# Designing a minibinder against a DUF559 domain-containing protein

Target, a DUF559 domain-containing protein from Alphaproteobacteria: MPIATARTLRKRLTPQEARLWVQLRQLKSRGYHFRRQAPIGRYIVDFVCFGAKIVIEADGGQHGMPDGIAADQQRDAFLRGEGFRVLRFWNSDIDRHFDGVMQTVLDALPPPPVRPD

Starting binder: FSYQEEDRFYQELRAVPGLSFEEKKAIIRRRANEKMRKAKSDEDRERYRRFMEHNIEQLREEMQ

Modelled complex:
């Protein structure tokens, strides 16, 4: 069994999350090291680059309910208080506007470090 | 607590050749316990603990 396939499917990633991850992991060659399902305080985020302080979340669209909106606001406030910028994309945007999604991600990244340790 | 500092430590440790999962886990636990003992707040202790637990799990998946 290919190791990459097993890692990708082990957590039952949504197709949108899998699509994002394929592109985000390629940014490692540019000095941006994204992690999946990483803890920031009490929250587990879809993707984070700790060096760039950017969180990326794929959203399935259940957040139109009042409880979902309040919970998202609380999570986003906490993440911003920890110093992170949060980029949240609807799954439909990932499906239908993927080039624009990735352009938004790339535009948000600070310049890579010139001396990787 | 610095997320970038912790992430860097764990990534460097994961890349070390010649250590078993249990040896790396022991190094992780020793460092995390020291960090939690020195932490100035319950929130920082929780951040260290959660980050440790996540990285032990990632290590287990990588080496298994």
């Amino acid at each position: 069994m290919p190791i990459a396939t097993a890692r990708t499917l082990r957590k039952r990633l949504t197709p949108q999350e899998a699509r994002l991850w394929v592109q985000l992991r390629q940014l490692k060659s540019r000095g941006y090291h994204f992690r999946r399902q990483a803890p920031i305080g009490r929250y587990i985020v879809d993707f984070v680059c700790f060096g760039a302080k950017i969180v990326i979340e794929a959203d399935g669209g259940q957040h139109g309910m009042p409880d979902g909106i309040a919970a998202d606001q609380q999570r986003d406030a906490f993440l911003r208080g920890e110093g992170f910028r949060v980029l949240r994309f609807w799954n439909s945007d990932i499906d239908r506007h993927f080039d624009g999604v990735m352009q938004t991600v790339l535009d948000a990244l600070p310049p890579p470090p010139v001396r990787p340790d | 607590f610095s997320y970038q500092e912790e992430d860097r430590f764990y990534q460097e440790l994961r890349a070390v050749p010649g250590l078993s999962f249990e040896e790396k886990k022991a190094i992780i636990r020793r460092r995390a316990n020291e960090k939690m003992r020195k932490a100035k707040s319950d929130e920082d202790r929780e951040r260290y603990r959660r980050f440790m637990e996540h990285n032990i799990e990632q290590l287990r998946e990588e080496m298994q």

Every structure and binding outcome here is a computed prediction, with no affinity measurement behind it.

## Step 1: p.Asp7Tyr

Binder Asp7, in helix 1, forms a salt bridge with target Arg35 and rests against target Phe50. What happens when tyrosine takes its place?

The variant is predicted to bind far worse, so the starting design remains the incumbent. No reliable bound arrangement emerges. The replacement probably deprives Arg35 of its countercharge while adding an awkwardly large ring.

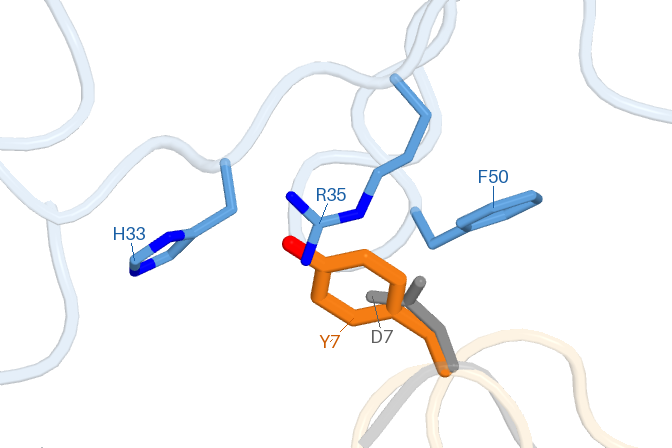
The p.Asp7Tyr variant laid onto the earlier pose, with the old side chain gray, the new one orange, and target His33, Arg35 and Phe50 blue. Dashes in these pictures mark polar contacts in a single prediction; the description keeps to bonds found in a majority of the models.

## Step 2: p.Phe51Tyr

Binder Phe51, in helix 3, lies against target Pro39 and Phe50. How does adding a hydroxyl to its ring affect the design?

It ranks far worse and is dropped. The complex cannot be modelled with confidence, but a longer, polar-tipped side chain may fit this nonpolar patch poorly.

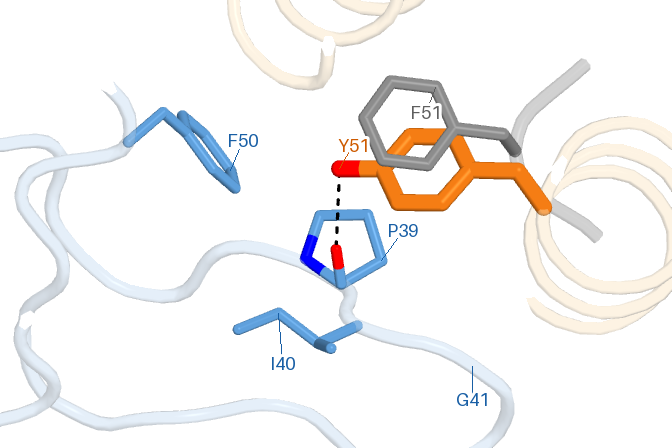
The p.Phe51Tyr replacement with target Pro39, Ile40, Gly41 and Phe50.

## Step 3: p.Arg14Ala

Binder Arg14, in helix 1, has no stable contact with the target. What follows from trimming it to alanine?

The replacement is predicted to strengthen binding greatly, and this design becomes the incumbent. Ala14 makes no lasting contact either, but the binder shifts. Its His54 and Asn55 gain hydrogen bonds to target Arg35, and its Arg50 settles against target Pro39. Binder Tyr3 loses its hydrogen bond to target Glu82, and binder Gln11 leaves Arg35. The benefit appears indirect: removing a long, positive side chain may allow better seating on an arginine-rich surface.

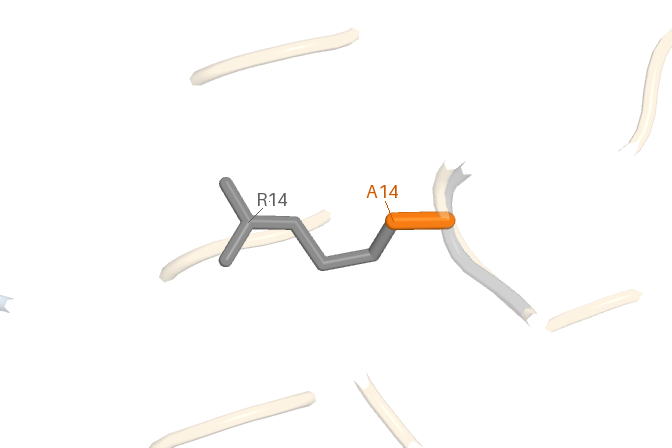
The p.Arg14Ala site, with the old binder laid onto the new pose and no target residue close enough to draw.

## Step 4: p.Glu12Arg

Binder Glu12, in helix 1, lacks a steady target partner. Does reversing its charge matter?

The design ranks about the same, and the incumbent stays. Arg12 finds no partner either. Elsewhere, binder Glu57 touches target Arg10 and binder Glu61 forms a salt bridge with it, without evident benefit.

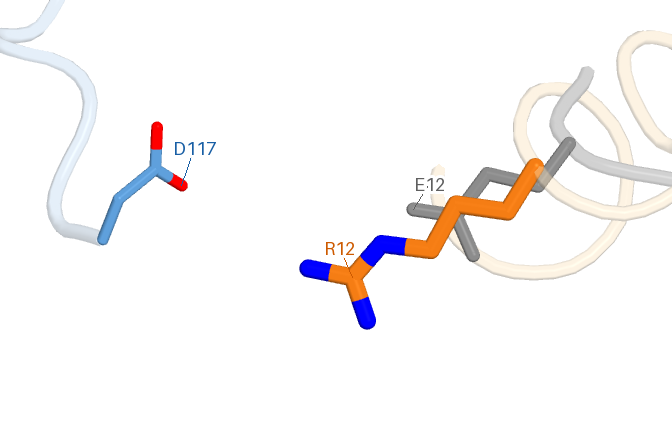
The p.Glu12Arg replacement with target Asp117.

## Step 5: p.His54Phe

Binder His54, in helix 3, hydrogen-bonds to target Arg35 and the backbone of target Gln37, and sits against Ala38 and Pro39 of the same strand. How does phenylalanine fare here?

This variant is expected to be a stronger binder and becomes the incumbent. Phe54 gives up the hydrogen bonds and lies across target Arg35, Ala38 and Pro39. Binder Gln4 also gains a hydrogen bond to the backbone of target Gly51 and contact with target Lys53. Nonpolar packing seems to matter more at position 54 than hydrogen bonding.

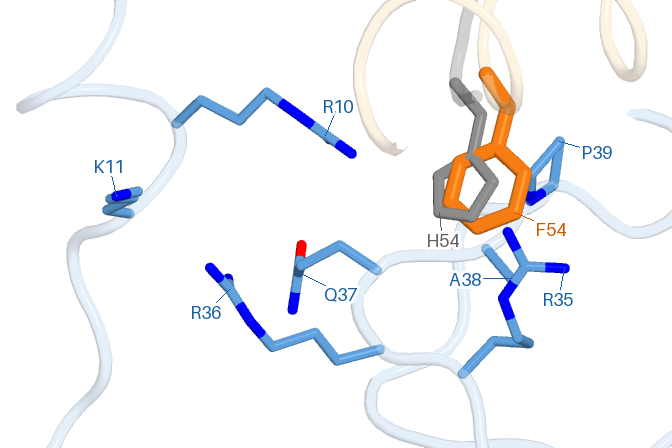
The p.His54Phe replacement with the target stretch from Arg35 to Pro39.

## Step 6: p.Phe54Gln

Binder Phe54 now covers target Arg35, Ala38 and Pro39. What does a flexible, polar glutamine do in its place?

It is predicted to weaken binding sharply, so Phe54 is kept. No dependable pose is found. Histidine and phenylalanine both offer a flat ring, which suggests that this patch needs a packing surface that glutamine lacks.

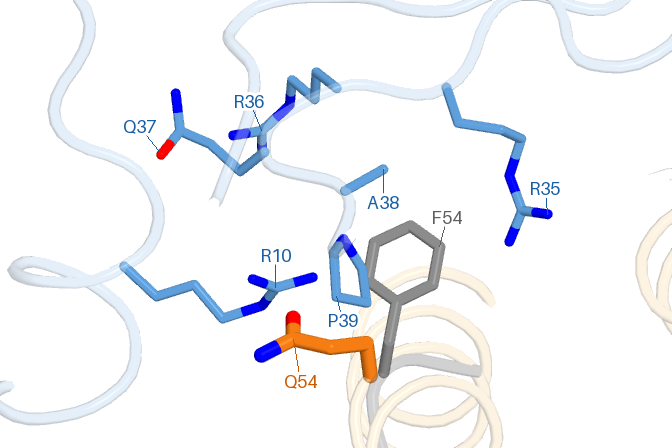
The p.Phe54Gln variant laid onto the earlier pose, with target Arg35 through Pro39.

## Step 7: p.Arg47Asp

Binder Arg47, in helix 3, forms a salt bridge with target Glu82. What is the effect of a short, negative aspartate?

Predicted binding is essentially unchanged, and the incumbent keeps Arg47. Asp47 only grazes target Gly41, which binder Arg50 now also contacts. The salt bridge appears dispensable.

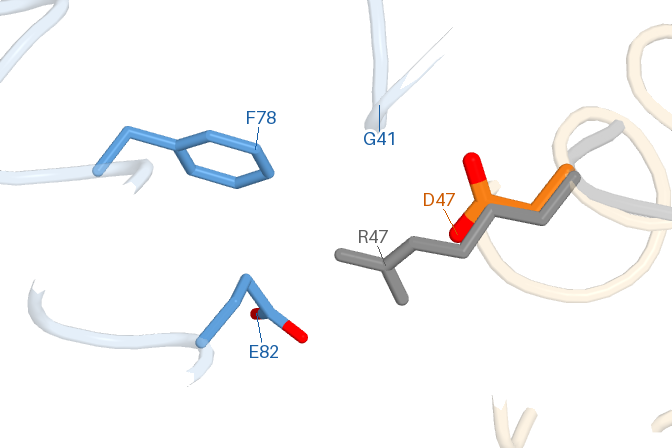
The p.Arg47Asp replacement with target Gly41, Phe78 and Glu82.

## Step 8: p.Arg60Glu

Binder Arg60, in helix 3, makes no persistent target contact. How does the design respond to glutamate there?

It ranks roughly level with the incumbent and is not adopted. Glu60 is similarly unengaged, which probably explains why its charge matters little.

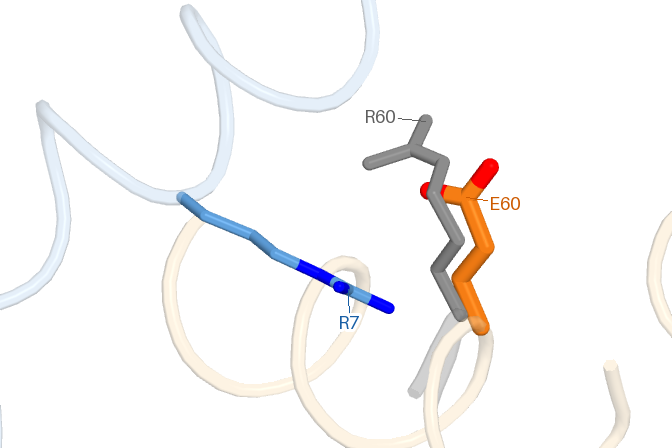
The p.Arg60Glu replacement with target Arg7.

## Step 9: p.Arg47Phe

Binder Arg47 still pairs with target Glu82. What if an aromatic ring replaces it?

The variant is predicted to bind worse and is set aside. Phe47 merely brushes target Pro39 and Gly41. Aspartate loses the same salt bridge without penalty, so the likelier problem is a bulky hydrophobic group with little to pack against.

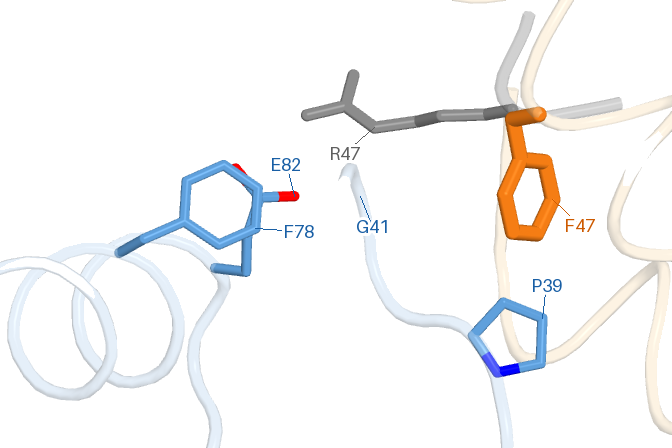
The p.Arg47Phe replacement with target Pro39, Gly41, Phe78 and Glu82.

## Step 10: p.Phe51Met

In the incumbent, binder Phe51 leans on target Phe50. How does methionine compare?

The design ranks better and takes over as the incumbent. Met51 touches target Pro39 and Phe50 only lightly, but binder Tyr10 now packs against target Arg35, and binder Gln58 hydrogen-bonds to that arginine. A flexible nonpolar chain may let the helices settle in a way that the rigid rings of phenylalanine and tyrosine hinder.

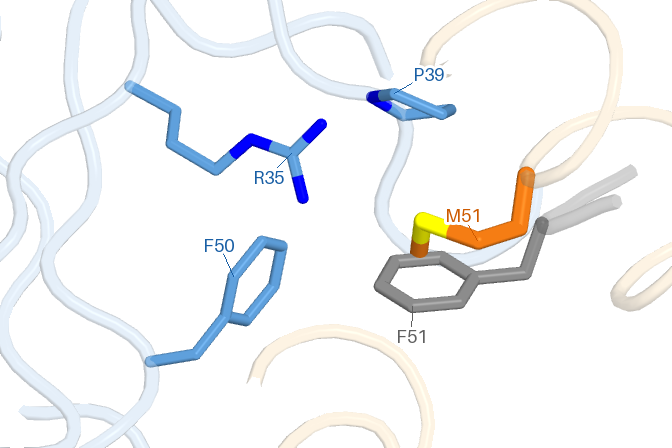
The p.Phe51Met replacement with target Arg35, Pro39 and Phe50.

## Step 11: p.Arg50Ile

Binder Arg50, in helix 3, rests on target Pro39 and hydrogen-bonds to the backbone of target Gly41. What does isoleucine change?

The variant is expected to bind about as well, and Arg50 stays. Ile50 retains the Pro39 contact without the hydrogen bond, suggesting that the bond contributes little.

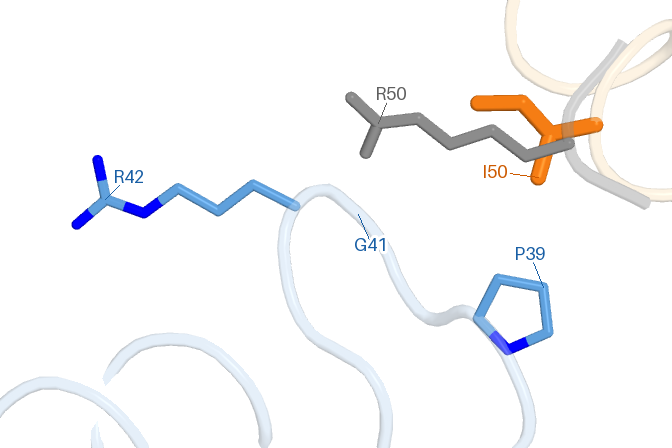
The p.Arg50Ile replacement with target Pro39, Gly41 and Arg42.

## Step 12: p.Glu61Asp

Binder Glu61, near the end of helix 3, forms a salt bridge with target Arg36. What comes of shortening it by one carbon?

The ranking hardly moves, leaving the incumbent in place. Asp61 has no stable target contact, so this salt bridge is probably a minor contributor.

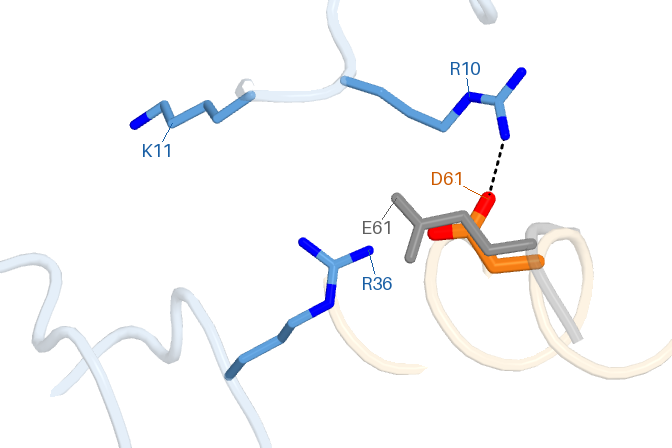
The p.Glu61Asp replacement with target Arg10, Lys11 and Arg36.

## Step 13: p.Tyr10Asp

Binder Tyr10, in helix 1, lies against target Arg35. How does a negatively charged aspartate do beside that arginine?

This design is expected to be a weaker binder, so Tyr10 is retained. Asp10 does form a salt bridge with Arg35, and binder Arg50 gains packing against target Gly41. Since binder Asp7 already supplies a countercharge, a second acid may be worth less than a ring covering the arginine.

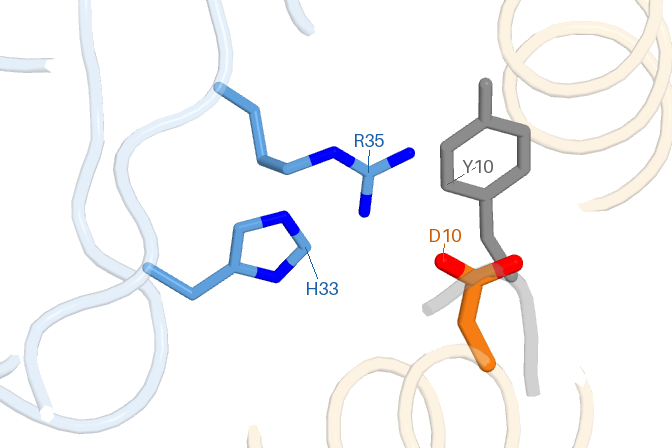
The p.Tyr10Asp replacement with target His33 and Arg35.

## Step 14: p.Arg50Glu

Binder Arg50 contacts target Pro39 and donates a hydrogen bond to the backbone of target Gly41. What does the opposite charge bring?

Predicted binding stays much the same, and the replacement is not carried forward. Glu50 only skims those residues. Together with the isoleucine result, this points to a tolerant position.

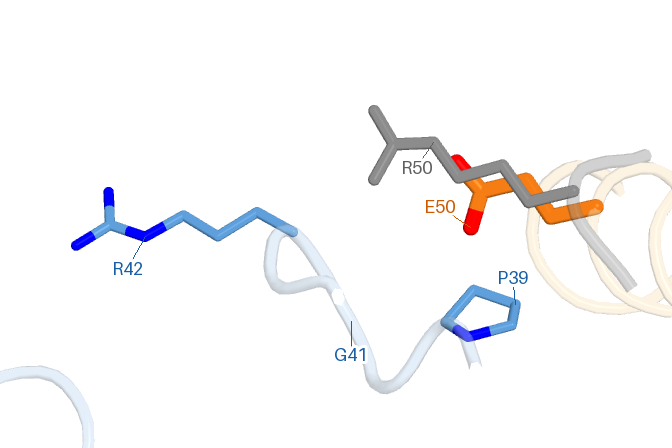
The p.Arg50Glu replacement with target Pro39, Gly41 and Arg42.

## Step 15: p.Gln11Arg

Binder Gln11, in helix 1, now both touches and hydrogen-bonds to target His33. How does arginine perform there?

It ranks on a par with the incumbent, which stands. Arg11 stays against His33 but loses the hydrogen bond, apparently at little cost.

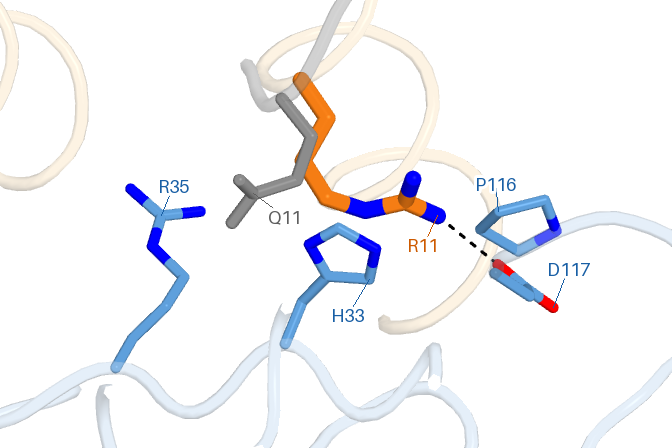
The p.Gln11Arg replacement with target His33, Arg35, Pro116 and Asp117.

## Step 16: p.Glu57Asp

Binder Glu57, in helix 3, has no regular target partner in the incumbent. Does a shorter acid make a difference?

The variant is predicted to bind about equally well and is not kept. Asp57 also lacks a steady contact, consistent with a conservative change outside the main interface.

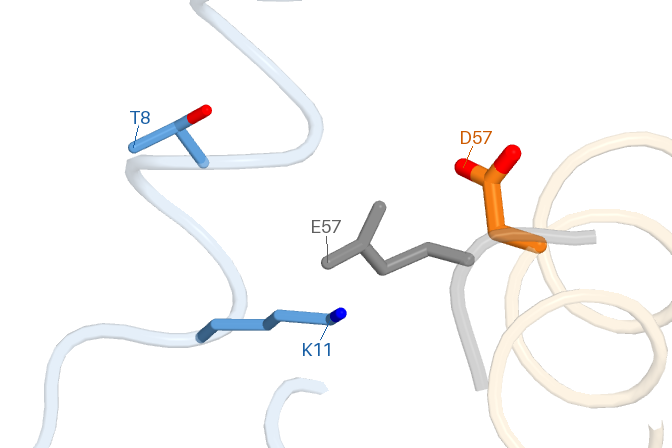
The p.Glu57Asp replacement with target Thr8 and Lys11.

## The resulting design

The best design carries p.Arg14Ala, p.Phe51Met and p.His54Phe. It is predicted to bind far better than the starting binder, and its interface is modelled with confidence.

Final sequence: FSYQEEDRFYQELAAVPGLSFEEKKAIIRRRANEKMRKAKSDEDRERYRRMMEFNIEQLREEMQ

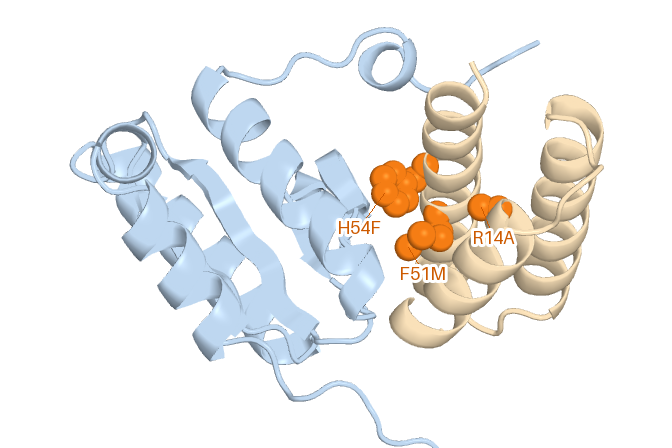
The whole final complex, with the target pale blue, the binder pale orange and side chains that differ from the start as orange spheres.

## What this target wants from a binder

The predictions favor surrounding target Arg35 with varied chemistry: an acid at binder position 7, aromatic rings at 10 and 54, and hydrogen-bonding amides at 55 and 58. Binder Phe54 also covers target Ala38 and Pro39. Flexible, nonpolar methionine is preferred at binder position 51 and small alanine at 14, both probably for how they let the binder sit.

Binder Tyr3 packs against target Ile40, Phe50 and Phe84, and binder Gln4 hydrogen-bonds to the target backbone at Phe50 and Gly51, although no step tests either position. The polar contacts of binder positions 11, 47, 50 and 61 can each be lost with little predicted effect.

The predictions argue against tyrosine at binder position 7 or 51, aspartate at 10, phenylalanine at 47 and glutamine at 54. On this surface, they do not reward trading a well-placed ring for an extra salt bridge.